The target is an acylphosphatase from Actinomycetota.

Target sequence: MTGPGPRRDEARLSAWVHGHVQGVGFRWWTRARALELGLTGFASNRPDGRVHVVAQGSREACEKLLELLRSGETPGSVDKVIADWAEPDATMTGFSER

Starting nanobody, numbered sequentially along its chain: EVQLVESGGGLVQPGGSLRLSCAASGYTVGSGYMGWYRQAPGKGREFVAAIDYSGYTAYADSVKGRFTISRDNSKNTVYLQMNSLRAEDTAVYYCAAFRRSSSKSLYWGQGTQVTVSS

Predicted starting complex, target first:
């Protein structure tokens, strides 16, 4: 008797966050939320003023993080979030600010 | 009702030190997310430092190596030790808090003035 075959529960969220999101504690906030959701990844300031958020973990947890990024409850102000989904590409530990 | 009360600000010469305190009520420091922000006249509020329930800390690049955030859970208080102060550190410093997993916004204190001047 065997259990279910291999199954990919994990997802990779790549979110590009537009708005007044640098210098306002947004990356730290995002990290805190991601860790509570059990996600790994990073939040990175980009030279063009966006923040790039990469999160890996269960699809449900990634979707919850995306919901929070769009919630209007972040530090600063978020104008829009452009999200892409991909296969997880590496095991990461923790969630960092870059 | 969350209340955050900052203290410890003042006038200090460049190169000097100050320690800011943030006493919380209605919010448990040891289970939350706490931070310090600052606002200079005519500028937006700027992130300075943060500490979470696990003790993980983060700092703005402009203050790394000079400022240290810490907390005392038994006193329900967060601290900001500011060393090697510079004129550009002059600002009102605000304590801020988020609830774990549910914050709709940062809670803010009233602020304490730090002035670095010769």
């Amino acid at each position: 008797m065997t259990g279910p075959g291999p199954r990919r529960d994990e997802a990779r969220l790549s979110a590009w966050v537009h708005g007044h999101v640098q210098g306002v504690g947004f990356r730290w906030w995002t990290r805190a939320r991601a860790l509570e959701l059990g996600l790994t990844g990073f939040a990175s300031n980009r030279p063009d003023g966006r923040v790039h958020v990469v999160a890996q973990g269960s699809r449900e947890a990634c979707e919850k993080l995306l919901e929070l990024l769009r919630s209007g409850e972040t530090p600063g102000s978020v104008d829009k979030v452009i999200a892409d989904w991909a296969e997880p590409d590496a095991t990461m530990t923790g969630f960092s600010e870059r | 009702e969350v209340q955050l009360v900052e203290s410890g600000g003042g006038l200090v010469q460049p190169g000097g030190s100050l320690r800011l305190s943030c006493a919380a009520s209605g919010y448990t420091v040891g289970s939350g997310y706490m931070g310090w922000y600052r606002q200079a006249p005519g500028k937006g509020r700027e992130f300075v430092a943060a500490i979470d329930y696990s003790g993980y800390t983060a700092y703005a690049d402009s203050v790394k190596g000079r400022f240290t955030i810490s907390r005392d859970n038994s006193k329900n208080t967060v601290y900001l030790q500011m060393n090697s102060l510079r004129a550009e550190d002059t600002a009102v410093y605000y304590c801020a808090a988020f609830r774990r997993s549910s914050s709709k916004s940062l809670y803010w204190g009233q602020g304490t003035q730090v002035t670095v001047s010769s």

Every structure and change in binding described here is computed, not measured.

What happens if the binder takes Arg99Glu and Ser101Phe in CDR3? Arg99 only grazes target Arg33, while Ser101 makes a backbone hydrogen bond to target Glu36.

Prediction: The modelled interface improves, and this design becomes the baseline. Phe101 keeps the backbone bond and rests against Glu36, which binder Arg100 no longer packs against. Binder Glu99 and Ser102 form backbone hydrogen bonds to Arg33, and Phe98 reaches target Ala32. The loop probably fits the target helix more closely, though neither replacement can be credited alone.

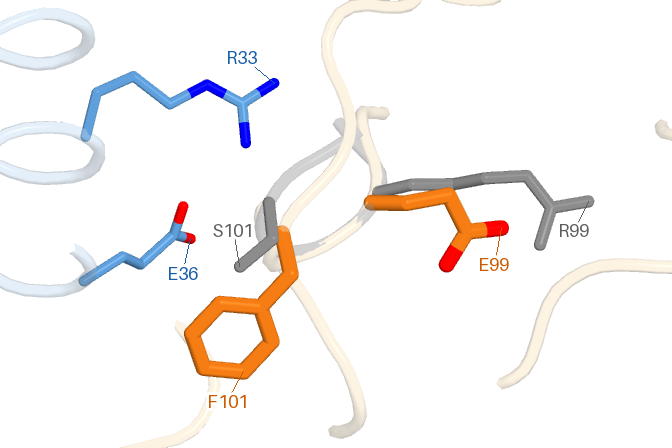
Arg99Glu and Ser101Phe beside target Arg33 and Glu36, with old side chains gray, new ones orange and target residues blue. Only one of the repeated predictions is pictured each time, with dashes for its possible hydrogen bonds; the text follows the consensus of the predictions, so the two can differ.

How does Ser105Phe fare? This CDR3 serine hydrogen-bonds to Glu73 in a target loop.

Prediction: It is expected to reduce affinity, and the baseline stands. Phe105 finds no lasting contact, and losing the bonds to Glu73 is the likely cost.

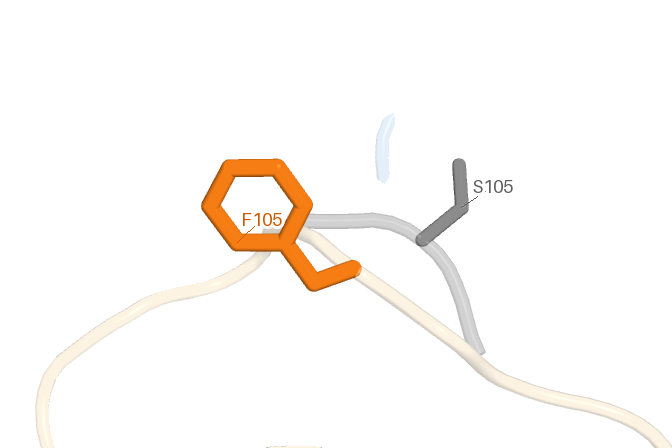
Ser105Phe, with the old binder laid onto the new pose and no target residue near enough to draw.

What about Ser31Thr in CDR1 with Ala58Ser in CDR2? Ser31 has no stable contact with the target, and Ala58 lies against target Trp28.

Prediction: The pair is predicted to be beneficial and is carried forward. Ser58 stays against Trp28 and adds a hydrogen bond to target Glu97, while binder Phe47 gains contact with Trp28. Thr31 has no steady partner, so the new hydroxyl at 58 is a plausible explanation, although it is not tested alone.

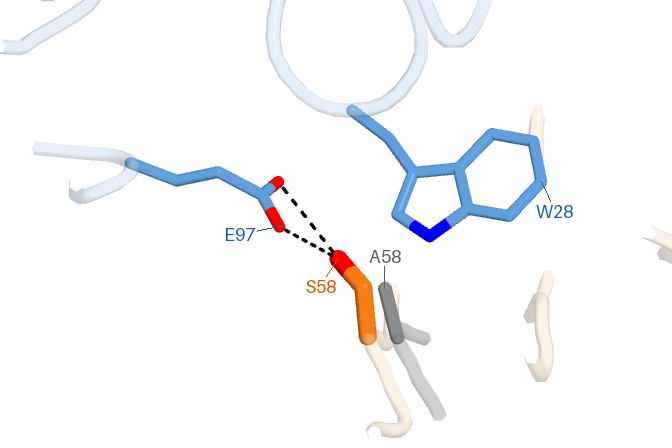
Ala58Ser with target Trp28 and Glu97.

What follows from Ile51Met and Asp52Thr in CDR2? Ile51 brushes target Trp28, and Asp52 forms a salt bridge with target Arg31.

Prediction: This design is predicted to bind much more weakly and is set aside. Met51 remains marginal and Thr52 leans on Trp28, while binder Phe47 loses Trp28 and Phe98 loses target Ala32. Neutral threonine cannot supply a charge partner for Arg31, which may account for much of the damage.

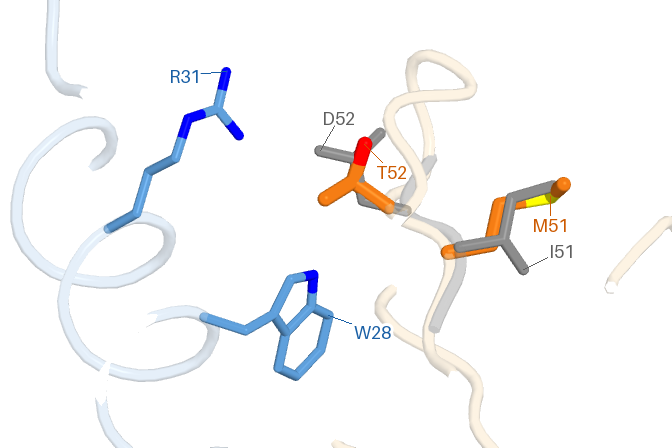
Ile51Met and Asp52Thr with target Trp28 and Arg31.

What does Tyr53Trp do, at a CDR2 position with no regular target contact?

Prediction: The modelled interface deteriorates, so Tyr53 stays. Trp53 finds no partner either, and binder Phe47 slips off target Trp28. The local contacts do not explain the result.

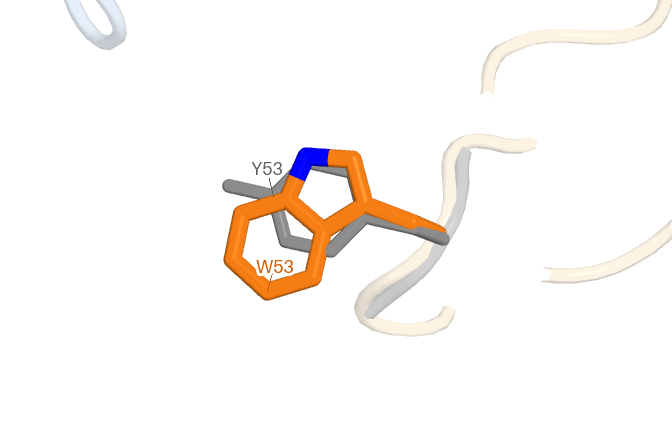
Tyr53Trp, with no target residue close enough to draw.

And Ser103Asn, where the CDR3 serine just skims target Glu73?

Prediction: The replacement is predicted to be neutral, and the baseline keeps its serine. Asn103 only brushes target Arg33, Leu68 and Glu73, suggesting that either small polar residue suits this edge of the interface.

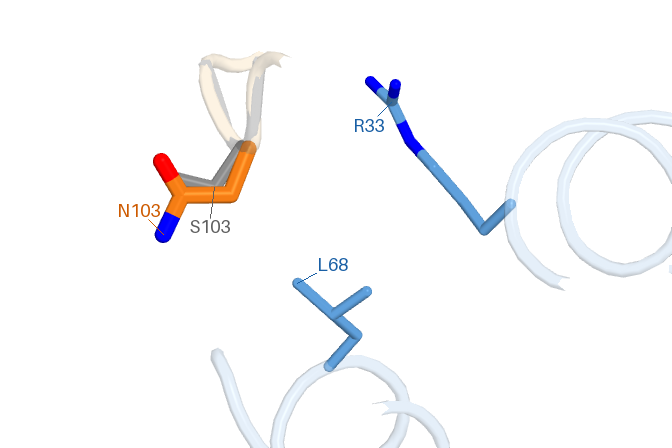
Ser103Asn with target Arg33 and Leu68.

How does CDR2 respond to Ile51Ser and Tyr56Met? Ile51 scarcely meets target Trp28, whereas Tyr56 lies against target Trp28 and Arg31 and hydrogen-bonds to Glu97.

Prediction: Weaker binding is predicted, and the pair is dropped. Ser51 stays marginal, and Met56 retains only Arg31. Binder Tyr33 and Phe47 lose packing against target Glu36 and Trp28 respectively, and binder Ser105 loses a hydrogen bond to target Glu73. Methionine's lack of a ring and a hydroxyl probably contributes.

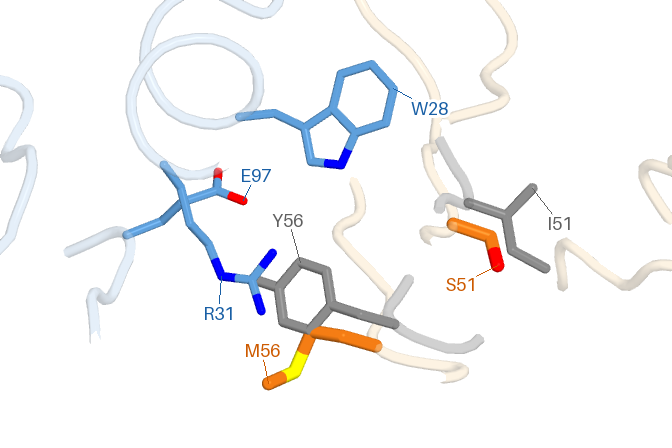
Ile51Ser and Tyr56Met with target Trp28, Arg31 and Glu97.

What if Tyr56Asn comes with Phe98Trp? Tyr56 touches target Trp28, Arg31 and Glu97, and Phe98 in CDR3 nestles among Trp28, Trp29, Ala32 and Arg33 of the target helix.

Prediction: The combination is predicted to be severely damaging and is not kept. No reliable bound arrangement emerges, so new contacts cannot be read. Disturbing two well-connected aromatic residues at once may be too much.

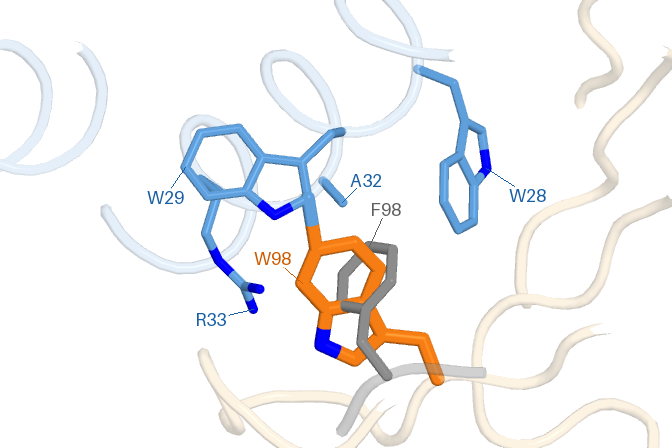
Phe98Trp with target Trp28, Trp29, Ala32 and Arg33.

What comes of Arg100Asn and Lys104Asn in CDR3? In the baseline, Arg100 lightly touches target Glu36, and Lys104 grazes target Arg33 and Glu73.

Prediction: Affinity is expected to fall sharply, and the baseline holds. The binder cannot be placed with confidence, so contacts offer no explanation. Both replacements remove positive charge near target glutamates, which could weaken longer-range attraction.

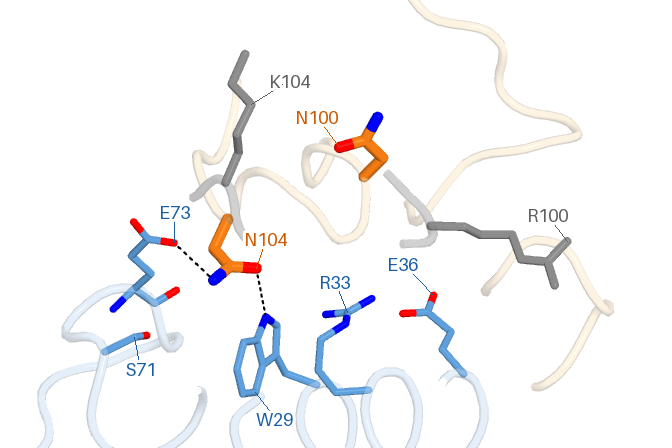
Arg100Asn and Lys104Asn with target residues including Arg33, Glu36 and Glu73.

How does Phe98Trp fare alone? The phenylalanine it replaces contacts target Trp28, Trp29, Ala32 and Arg33.

Prediction: It is predicted to be deleterious and is not adopted. Trp98 holds only Trp28. Binder Ser103 and Lys104 gain a hydrogen bond and a salt bridge to target Glu73, but Ser105 loses its bond there, and Glu99 and Ser102 lose their backbone bonds to target Arg33. The larger ring seems to displace the loop. The earlier pair fares worse still, suggesting that Tyr56Asn adds its own cost.

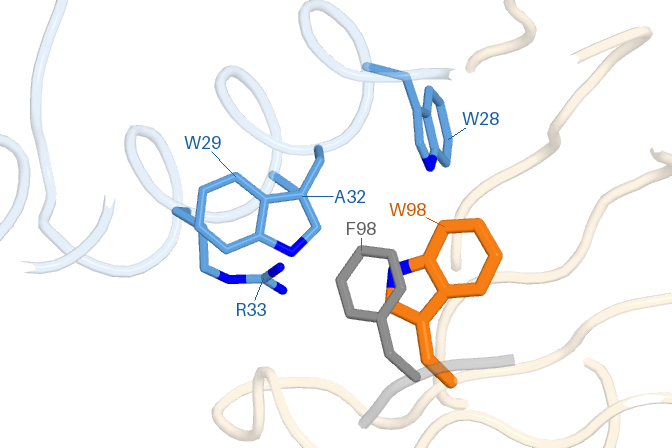
Phe98Trp beside target Trp28, Trp29, Ala32 and Arg33.

What about Phe98Pro with Ser103Tyr? Phe98 sits on that same helical patch, and Ser103 hardly reaches target Glu73.

Prediction: This design is predicted to bind far more weakly and is discarded. Its placement is too uncertain to assign contacts. Proline removes the aromatic ring and constrains the backbone, a plausible cause, though the bulky tyrosine may share the blame.

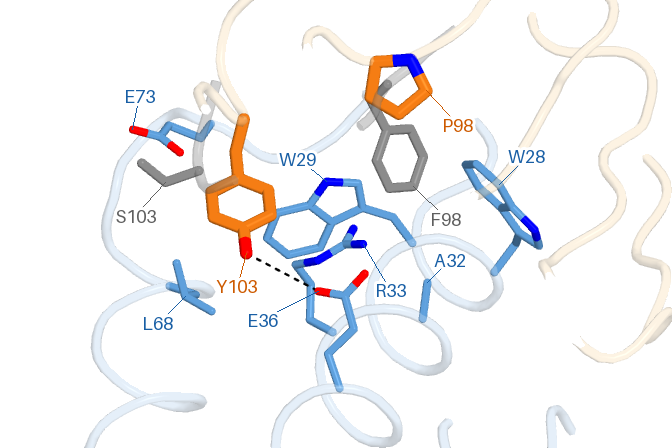
Phe98Pro and Ser103Tyr with target residues including Trp28, Trp29, Arg33 and Glu73.

What does Phe98Val do, putting a small branched side chain where the ring meets target Trp28, Trp29, Ala32 and Arg33?

Prediction: The modelled interface deteriorates greatly, so Phe98 remains. Val98 contacts only Trp28, binder Tyr56 loses Trp28, and binder Glu99 loses its backbone bond to Arg33. With both valine and tryptophan falling short, the patch appears to need phenylalanine's shape as well as its hydrophobicity.

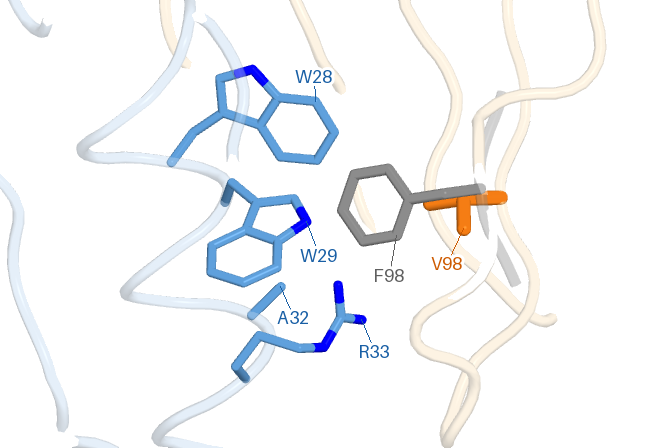
Phe98Val with target Trp28, Trp29, Ala32 and Arg33.

What is the effect of Tyr33Gln in CDR1? The tyrosine lies across target Trp28, Ala32 and Glu36, and hydrogen-bonds to Glu36.

Prediction: A large loss of affinity is expected, and the baseline is unchanged. Gln33 keeps Trp28 and Ala32 and hydrogen-bonds to target Arg33, but gives up Glu36. Binder Phe47 loses Trp28, and binder Phe98 loses Ala32 and Arg33. The rigid ring probably supports neighboring packing in a way that flexible glutamine cannot.

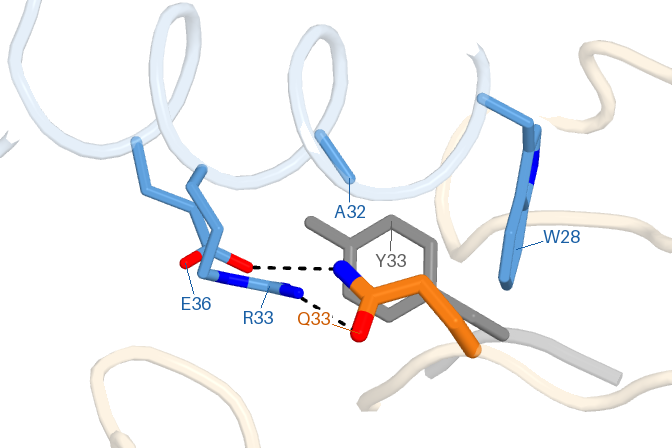
Tyr33Gln with target Trp28, Ala32, Arg33 and Glu36.

How do Ser58Asn and Leu106Gly fare together? Ser58 touches target Trp28 and hydrogen-bonds to Glu97, while Leu106 in CDR3 has no consistent target contact.

Prediction: They are predicted to be strongly deleterious and are left behind. There is no trustworthy complex to interpret. Asparagine might crowd its site, or glycine might loosen the loop.

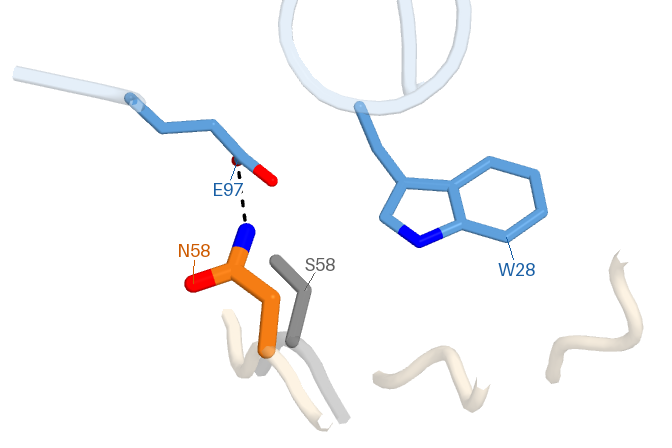
Ser58Asn with target Trp28 and Glu97.

What happens with Leu106Phe, given that the leucine has no steady partner on the target?

Prediction: The replacement is predicted to be highly advantageous and joins the baseline. Phe106 settles against target Trp28, Trp29 and Pro75, although binder Tyr56 and Ser58 lose their packing with Trp28. The ring apparently reaches a hydrophobic patch that leucine leaves uncovered.

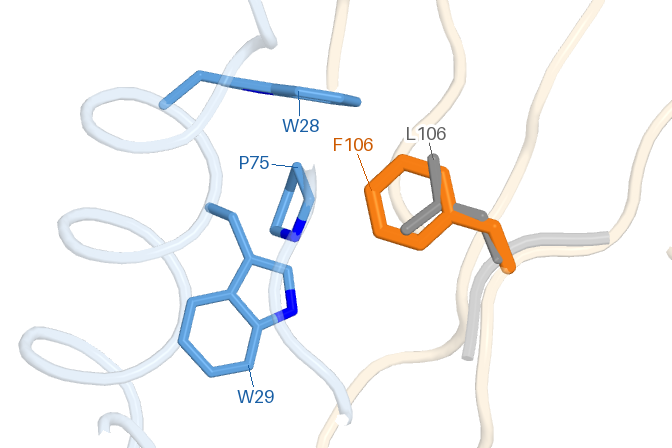
Leu106Phe with target Trp28, Trp29 and Pro75.

What follows from Ser103Gly with Phe106Leu? Ser103 skims target Glu73, and Phe106 covers target Trp28, Trp29 and Pro75.

Prediction: Much weaker binding is predicted, so the baseline stays. Gly103 remains peripheral and Leu106 makes no lasting contact, while binder Tyr56 and Ser58 return to Trp28. This mirrors the previous design and points to the lost ring, though glycine may contribute.

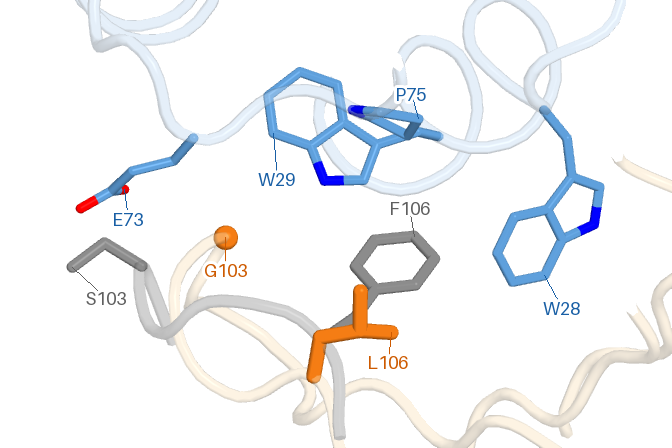
Ser103Gly and Phe106Leu with target Trp28, Trp29, Glu73 and Pro75.

How does CDR1 take Tyr33Trp and Met34Trp? Tyr33 contacts target Trp28, Ala32 and Glu36, with a hydrogen bond to Glu36, and Met34 only brushes Trp28.

Prediction: The pair is expected to reduce affinity greatly and is not kept. Trp33 preserves the tyrosine's contacts, including the hydrogen bond, and Trp34 stays marginal. Binder Ser58 gains Trp28 as Phe47 loses it. These shifts do not explain so large a loss, though the added bulk may strain the nanobody itself.

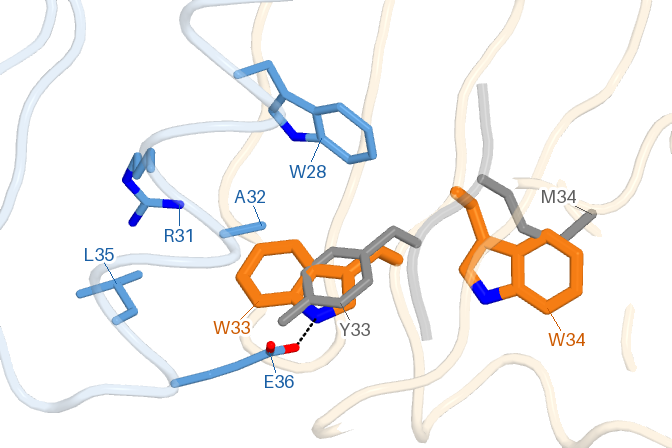
Tyr33Trp and Met34Trp with target residues including Trp28, Ala32 and Glu36.

The best design overall carries Ser31Thr, Ala58Ser, Arg99Glu, Ser101Phe and Leu106Phe. Its interface is modelled with confidence, and it is predicted to bind far more tightly than the starting nanobody.

Final sequence: EVQLVESGGGLVQPGGSLRLSCAASGYTVGTGYMGWYRQAPGKGREFVAAIDYSGYTSYADSVKGRFTISRDNSKNTVYLQMNSLRAEDTAVYYCAAFERFSSKSFYWGQGTQVTVSS

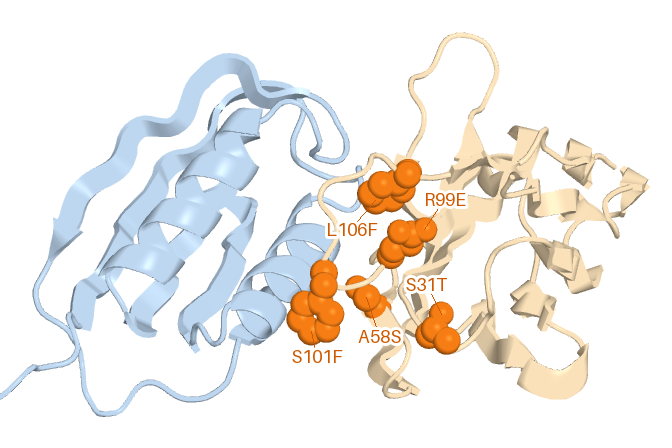
The whole final complex, with the target pale blue, the binder pale orange and side chains that differ from the start as orange spheres.

What, then, does this target want from a binder? The predictions favor aromatic side chains around target Trp28 and Trp29: phenylalanine at binder positions 98 and 106, and tyrosine at 33, which also hydrogen-bonds to target Glu36. Framework Tyr37 and Phe47, never varied here, hold the target loop from Gly23 to Gly25.

Around that core, they favor polar partners, with binder Asp52 facing target Arg31, Tyr56 and Ser58 facing target Glu97, and Ser105 facing target Glu73. Binder Glu99, Phe101 and Ser102 add backbone bonds to target Arg33 and Glu36. Apart from Ser105, the evidence for these comes from paired replacements.

The predictions argue against resizing Phe98, removing the ring at 33 or 106, adding bulk at 53 or 105, placing tryptophans at both 33 and 34, or removing the positive charges at 100 and 104 together.